Side-chain swaps in a nanobody against ribonuclease VapC

The target is the bacterial ribonuclease VapC: MILLDSSAWIEYFTKGPLSKEITHTIKSEEDILVPTIVIFEVYRKIKQLVSAEEGLIATAFLSSFDSIELTREIALSAADLSSEHHLGMADSFILATAQHHNALLITLDHDFIKIPGVKVLKRK

The starting nanobody, numbered sequentially along its chain: EVQLVESGGGLVQPGGSLRLSCTASGMISKILGMGWYRQAPGNQRELAATIFTGQPPRYADSVKGRFTISRDKNTVYLQMNSLKPEDTAVYYCHLVALLSGYGIKRYWGQGTQVTVSS

Predicted starting complex, target first:
């Protein structure tokens, strides 16, 4: 079970240098979780980078996976993680969601490098 | 190969109704969206209605309240009520799909003529 954050999804949709590794991960994994905050971030960024229509297509693709809504339980855990790891709000919600579901968080964001249960993808 | 089969066009009087349908077939991994675009003579193709997976239907302002888009699996429908002469156009089915090995692709139907005149 894996959870890609918005950085990983944007890399996938924009065909960045790591997009082949991310594509392989998506095809090999049966259970992919998508928090609704990731949908927000991907839609906003693809809309900015490409177009509104491409943003809607990206979110339609994300909607084909298990969508995880923000709950009170996840929000409280995220607040604790934010303080513990000095994470911004979005990153803390994403990490809390991954931990609540025992999912491996996959990201390109170096801010996660020291956090257990996170795989940070690096450019070669 | 992906195929789109459209039906339901024709000639109708102002105030009348038509229902368009479009069925997608072929090796499609996932349908991400289906919709209808239209093109009147001398104009550019424009959105009439679209429905993306996990999202509410979207309509052009000119058809809101008169047209209803719906989707059942691989088939998209456009119920067109209270038709006006301005709705006269070729209506094209649009498909956005994920194909195994090829990624996200867009497909257009051949078009079906809708003519609203007395």

All structures and binding outcomes here are computed predictions, not experimental measurements.

Round 1. F52Y changes binder Phe52 in CDR2, which rests on target Leu56 and Ile57. With this swap, the starting design is predicted to be outperformed. Tyr52 keeps both contacts and adds a hydrogen bond to target Glu53, so its hydroxyl probably supplies a polar link at no cost in packing. The variant becomes the working design.

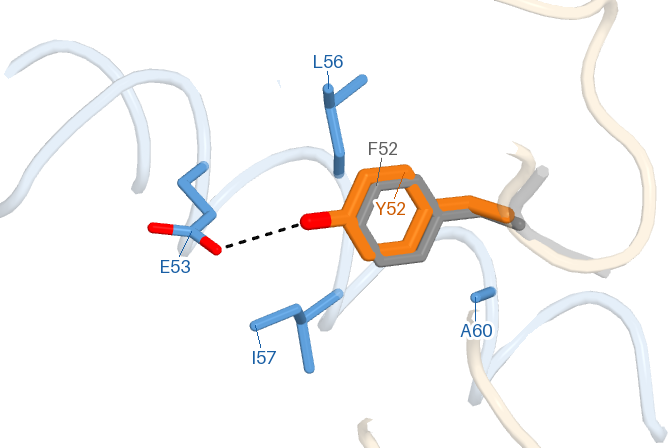
F52Y, with the old side chain in gray, the new one in orange, and target Glu53, Leu56, Ile57 and Ala60 in blue. Here and below, any dashes link polar atoms that lie close in one sampled model; a bond that most other predictions lack is treated as absent in the text.

Round 2. S29L, K30R and T53A come together. Binder Ser29 has no lasting contact, Lys30 lies against target Ser64, and Thr53 grazes target Ala60 and Ser63. Against the working design, the swaps are predicted to give a better binder. Arg30 adds a hydrogen bond to Ser64, Ala53 settles on Ala60, and Leu29 remains unengaged. Either new contact could help, but neither is tested alone. All three swaps are kept.

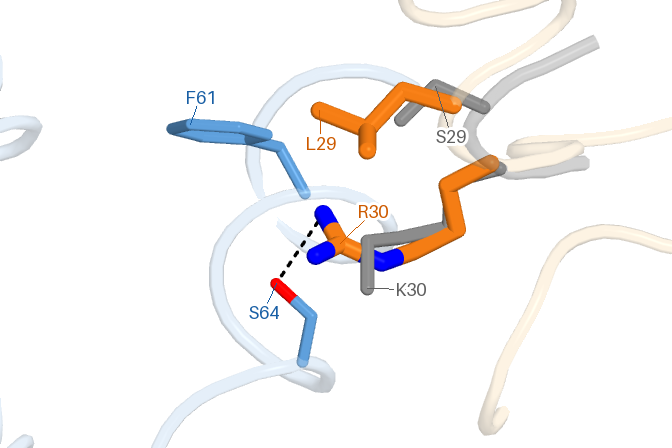
K30R and S29L, with target Phe61 and Ser64.

Round 3. L32I, A53G and L98V alter three nonpolar contacts: binder Leu32 on target Ala60 and Phe61, Ala53 on Ala60, and Leu98 on Phe61. In modelled binding, the variant is far inferior to the working design. Ile32 and Val98 keep the same partners, while Gly53 only brushes Ala60 and Ser63. The lost methyl or a poorer fit of the beta-branched side chains could be responsible. The swaps are dropped.

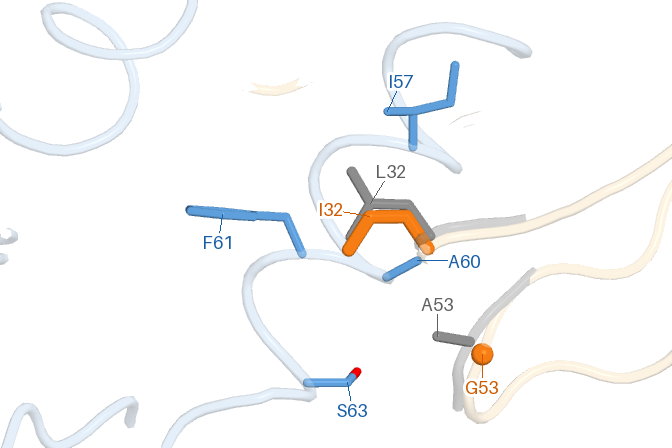
L32I and A53G, with target Ile57, Ala60, Phe61 and Ser63.

Round 4. Y52E, A53W and Y102R replace binder Tyr52 (on target Glu53, Leu56 and Ile57), Ala53 (on target Ala60) and Tyr102. This CDR3 tyrosine lies against target Ile26, Lys27 and Phe61 and makes a backbone hydrogen bond with target Tyr12. The variant is predicted to bind far less tightly than the working design. No reliable placement emerges. Charge repulsion at target Glu53, crowding by tryptophan and the loss of two packed rings are all plausible causes. None of the swaps is kept.

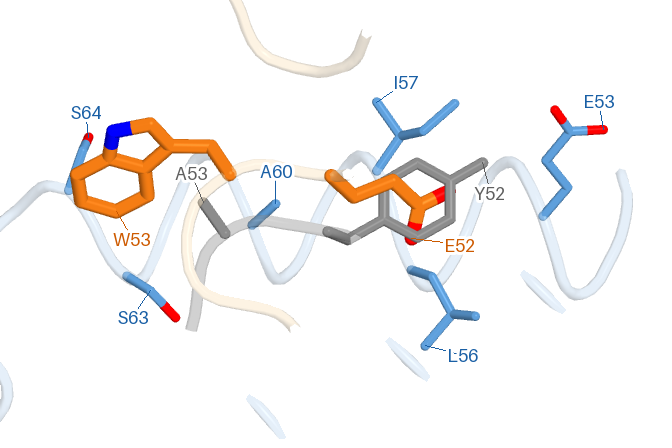
Y52E and A53W, with target Glu53, Leu56, Ile57, Ala60, Ser63 and Ser64.

Round 5. K105E reverses the charge of binder Lys105, a CDR3 residue with no persistent target contact. For this variant, predicted association is favored over that of the working design. Glu105 makes no lasting contact either, so direct contacts do not explain the gain. The swap is carried forward.

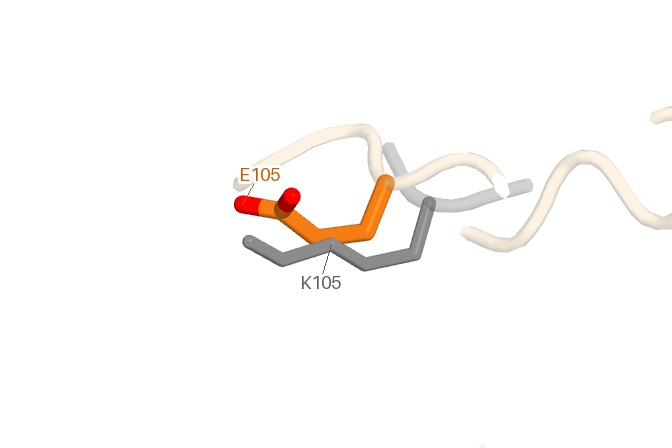
K105E, with no target residue near enough to draw.

Round 6. G101D adds an acidic side chain at binder Gly101, which skims target Thr23 and Lys27. With this swap, the working design is expected to be roughly matched. Asp101 stays just as peripheral, forming no salt bridge with Lys27, and binder Tyr37 loses its hydrogen bond to target Glu53. The position seems to have room for aspartate but little use for it. Gly101 stays.

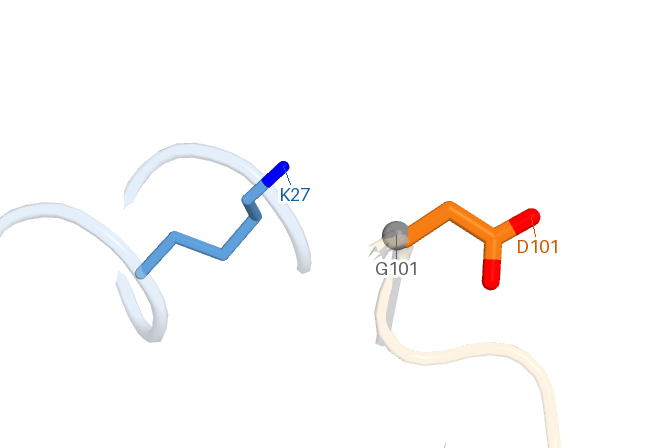
G101D, with target Lys27.

Round 7. I104L changes binder Ile104, which sits against target Phe13 and Ile57. Compared with the working design, the swap is predicted to leave a poorer binder. Leu104 retains Phe13 but loses Ile57. Since the two side chains are isomers, isoleucine's branching probably lets it reach both. Ile104 is retained.

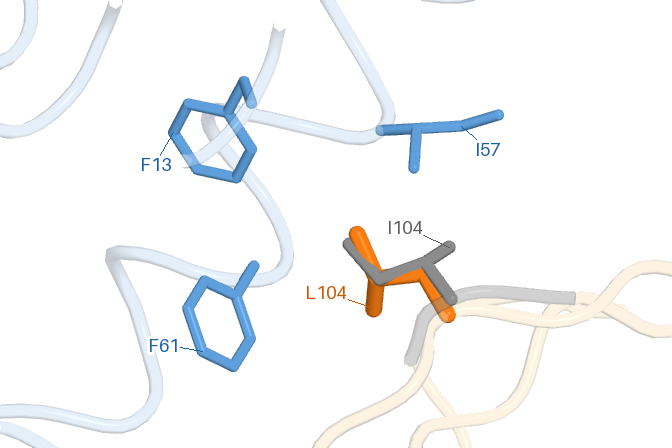
I104L, with target Phe13, Ile57 and Phe61.

Round 8. R30M, R58T and I104V affect binder Arg30 (hydrogen-bonded to target Ser64), Arg58 (against target Leu56) and Ile104 (on target Phe13 and Ile57). In computed binding, the variant is inferior to the working design. Met30 touches Ser64 without the bond, Thr58 has no stable contact, and Val104 merely grazes Ile57. Binder Ala53, whose contact has loosened in the working design, regains target Ala60, but binder Tyr37 and Tyr102 lose their hydrogen bonds. The cost is probably shared, and the swaps are discarded.

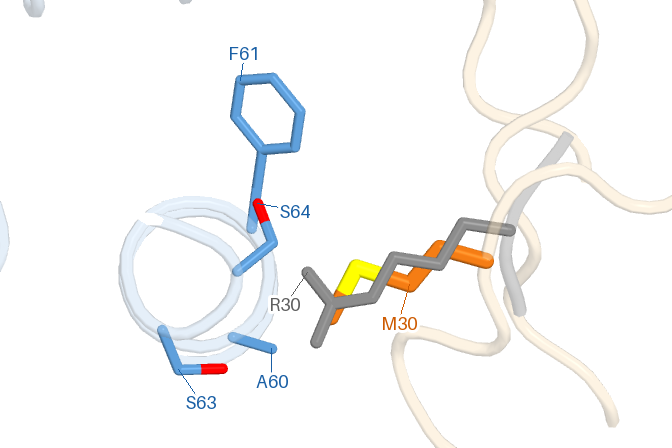
R30M, with target Ala60, Phe61, Ser63 and Ser64.

Round 9. L32Y puts a ring at binder Leu32, which contacts target Ala60 and Phe61. The variant is expected to bind much less tightly than the working design. Tyr32 keeps both partners and binder Ile104 gains Phe61, but binder Leu98 loses Phe61, and the hydrogen bonds of binder Arg30 and Tyr102 disappear. The larger side chain likely displaces its neighbours from a snug site. Leu32 stays.

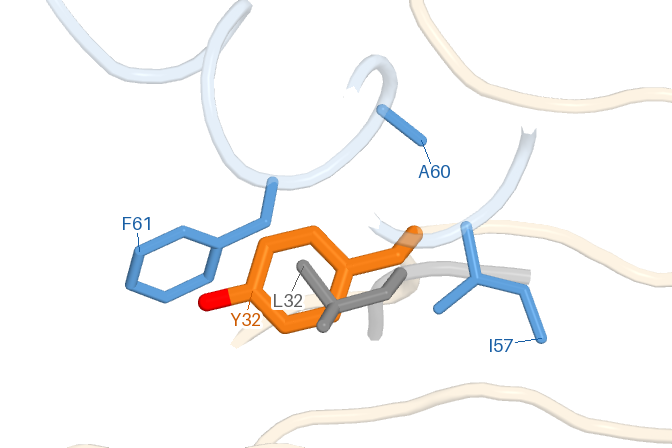
L32Y, with target Ile57, Ala60 and Phe61.

Round 10. Y52K replaces binder Tyr52, which bonds to target Glu53 and covers Leu56 and Ile57. For this variant, modelled association is strongly disfavored relative to the working design. It cannot be placed on the target with confidence. Lysine could in principle pair with Glu53, so the result suggests that covering the nonpolar patch matters more than complementary charge. Tyr52 is kept.

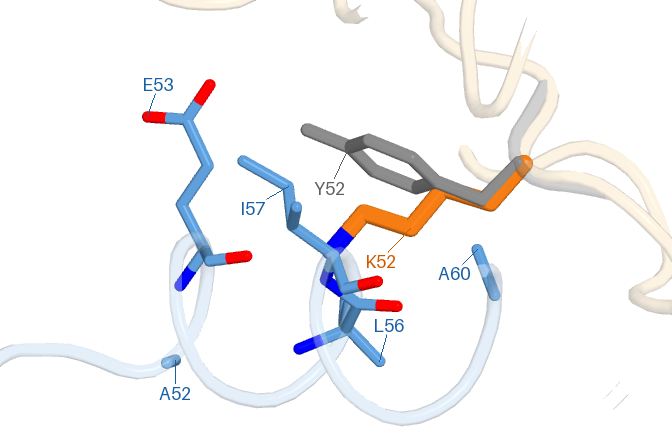
Y52K laid onto the earlier design's pose, with target Ala52, Glu53, Leu56, Ile57 and Ala60.

Round 11. G101P changes binder Gly101, in marginal contact with target Thr23 and Lys27. With this swap, the working design is predicted to remain the better binder. Pro101 only brushes target Phe61, binder Tyr102 trades Phe61 for Thr23, and binder Ile104 gains Phe61. Because aspartate is tolerated here, proline's backbone constraint probably shifts the loop. The swap is not adopted.

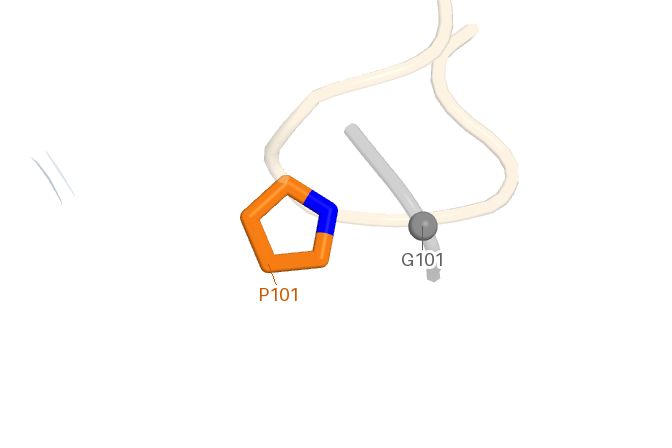
G101P, with the old binder laid onto the new pose and no target residue close enough to draw.

Round 12. A53G, R58I and R106L alter binder Ala53 (now grazing target Ala60 and Ser63), Arg58 (on target Leu56) and Arg106 (salt-bridged to target Glu54). Against the working design, they are predicted to leave a far poorer binder. No dependable pose results. Leucine cannot form the salt bridge, a plausible cause, though the other two swaps may contribute as well. All are dropped.

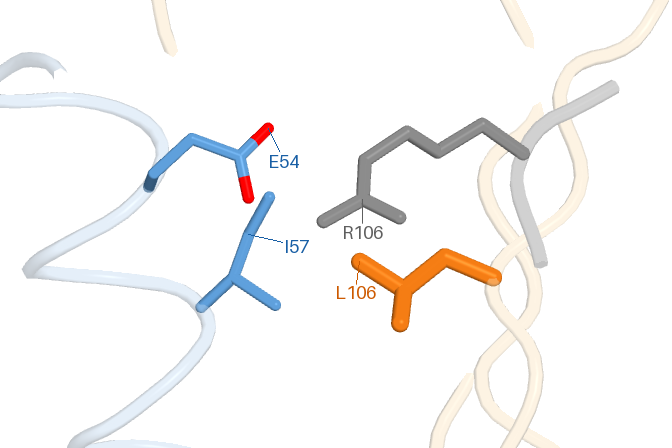
R106L, with target Glu54 and Ile57.

Round 13. R30Y, V96F and Y102I replace binder Arg30 (bonded to target Ser64), Val96 (on target Ile57) and Tyr102 (at target Tyr12, Ile26, Lys27 and Phe61). In predicted binding, the variant falls far below the working design. Its position on the target is uncertain. Added bulk at 30 or 96 could obstruct docking, and isoleucine may cover less than tyrosine at 102, but these effects cannot be separated. None is kept.

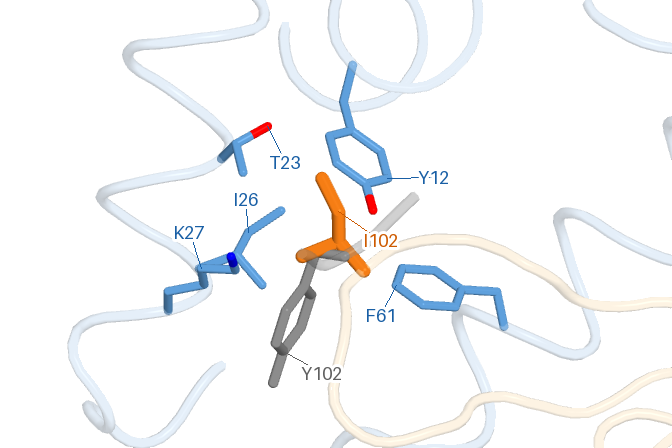
Y102I, with target Tyr12, Thr23, Ile26, Lys27 and Phe61.

Round 14. R30A, Y52L and A53E change binder Arg30 (bonded to target Ser64), Tyr52 (on target Glu53, Leu56 and Ile57) and Ala53 (skimming target Ala60 and Ser63). The variant is computed to bind less tightly than the working design. Ala30 loses contact, and Leu52 keeps the nonpolar packing without the hydrogen bond. The binder's new Glu53 rests on target Ala60, which binder Leu32 leaves, and binder Ile104 gains target Phe61. The two missing hydrogen bonds may account for the decline. The swaps are set aside.

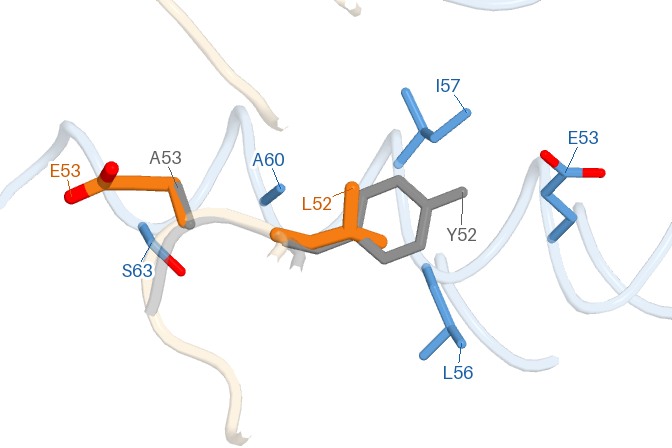
Y52L and A53E, with target Glu53, Leu56, Ile57, Ala60 and Ser63.

Round 15. R58Y replaces binder Arg58, which lies against target Leu56. For this variant, predicted association is disfavored relative to the working design. Tyr58 finds no consistent contact, although binder Ala53 closes on target Ala60. Like threonine earlier, tyrosine misses Leu56, suggesting that arginine's long, flexible chain provides the reach. Arg58 stays.

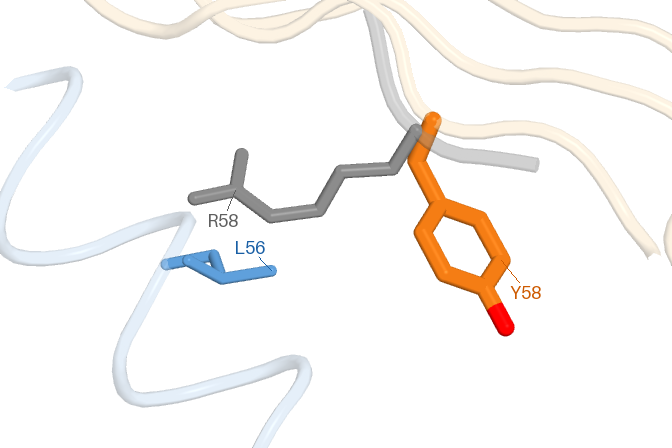
R58Y, with target Leu56.

Round 16. G54D adds a side chain at binder Gly54, which lightly touches target Ser63. With this swap, the working design is expected to remain the stronger binder. Asp54 packs against Ser63, so the added contact does not explain the decline. An unpaired charge or the loss of glycine's backbone freedom may be the cost. Gly54 is retained.

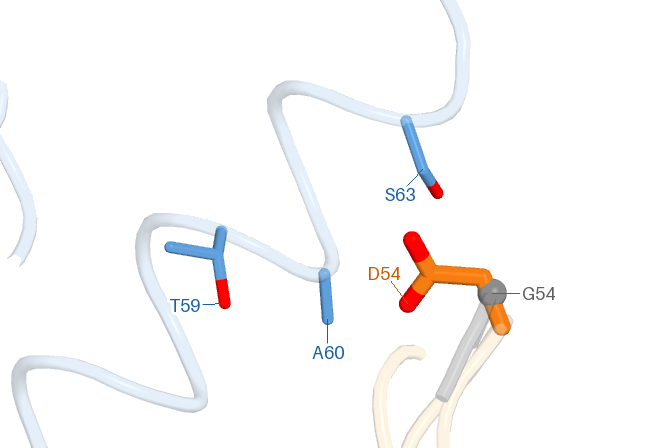
G54D, with target Thr59, Ala60 and Ser63.

The best design overall is that of round 5, carrying S29L, K30R, F52Y, T53A and K105E. It is predicted to bind far better than the starting nanobody, with moderate confidence in the modelled interface.

Its sequence is: EVQLVESGGGLVQPGGSLRLSCTASGMILRILGMGWYRQAPGNQRELAATIYAGQPPRYADSVKGRFTISRDKNTVYLQMNSLKPEDTAVYYCHLVALLSGYGIERYWGQGTQVTVSS

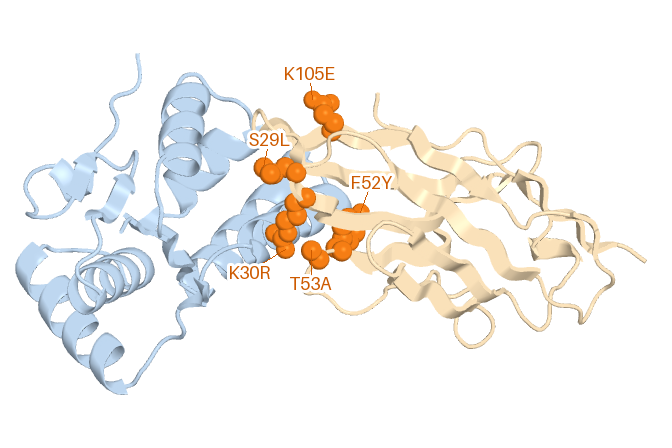
The whole final complex, with the target in pale blue, the binder in pale orange, and side chains that differ from the start as orange spheres.

The predictions favor a binder that closely covers the target's nonpolar helical surface at Phe13, Ile26, Leu56, Ile57, Ala60 and Phe61. Single swaps support tyrosine at binder position 52, combining packing with a hydrogen bond to target Glu53, along with leucine at 32, isoleucine at 104 and long, flexible arginine at 58. Binder Val96, Leu98 and Tyr102 complete the packing, though they are changed only in combinations.

Around this patch, the favored design has polar links from binder Arg30 to target Ser64, Tyr37 to Glu53, Gln55 to Thr59 and the Leu56 backbone, Tyr102 to Tyr12, and Arg106 to Glu54. Glutamate is preferred to lysine at binder position 105, for reasons the contacts do not reveal. The predictions argue against lysine at 52, a bulky ring at 32, tyrosine at 58, aspartate at 54, proline at 101 and even the conservative change to leucine at 104.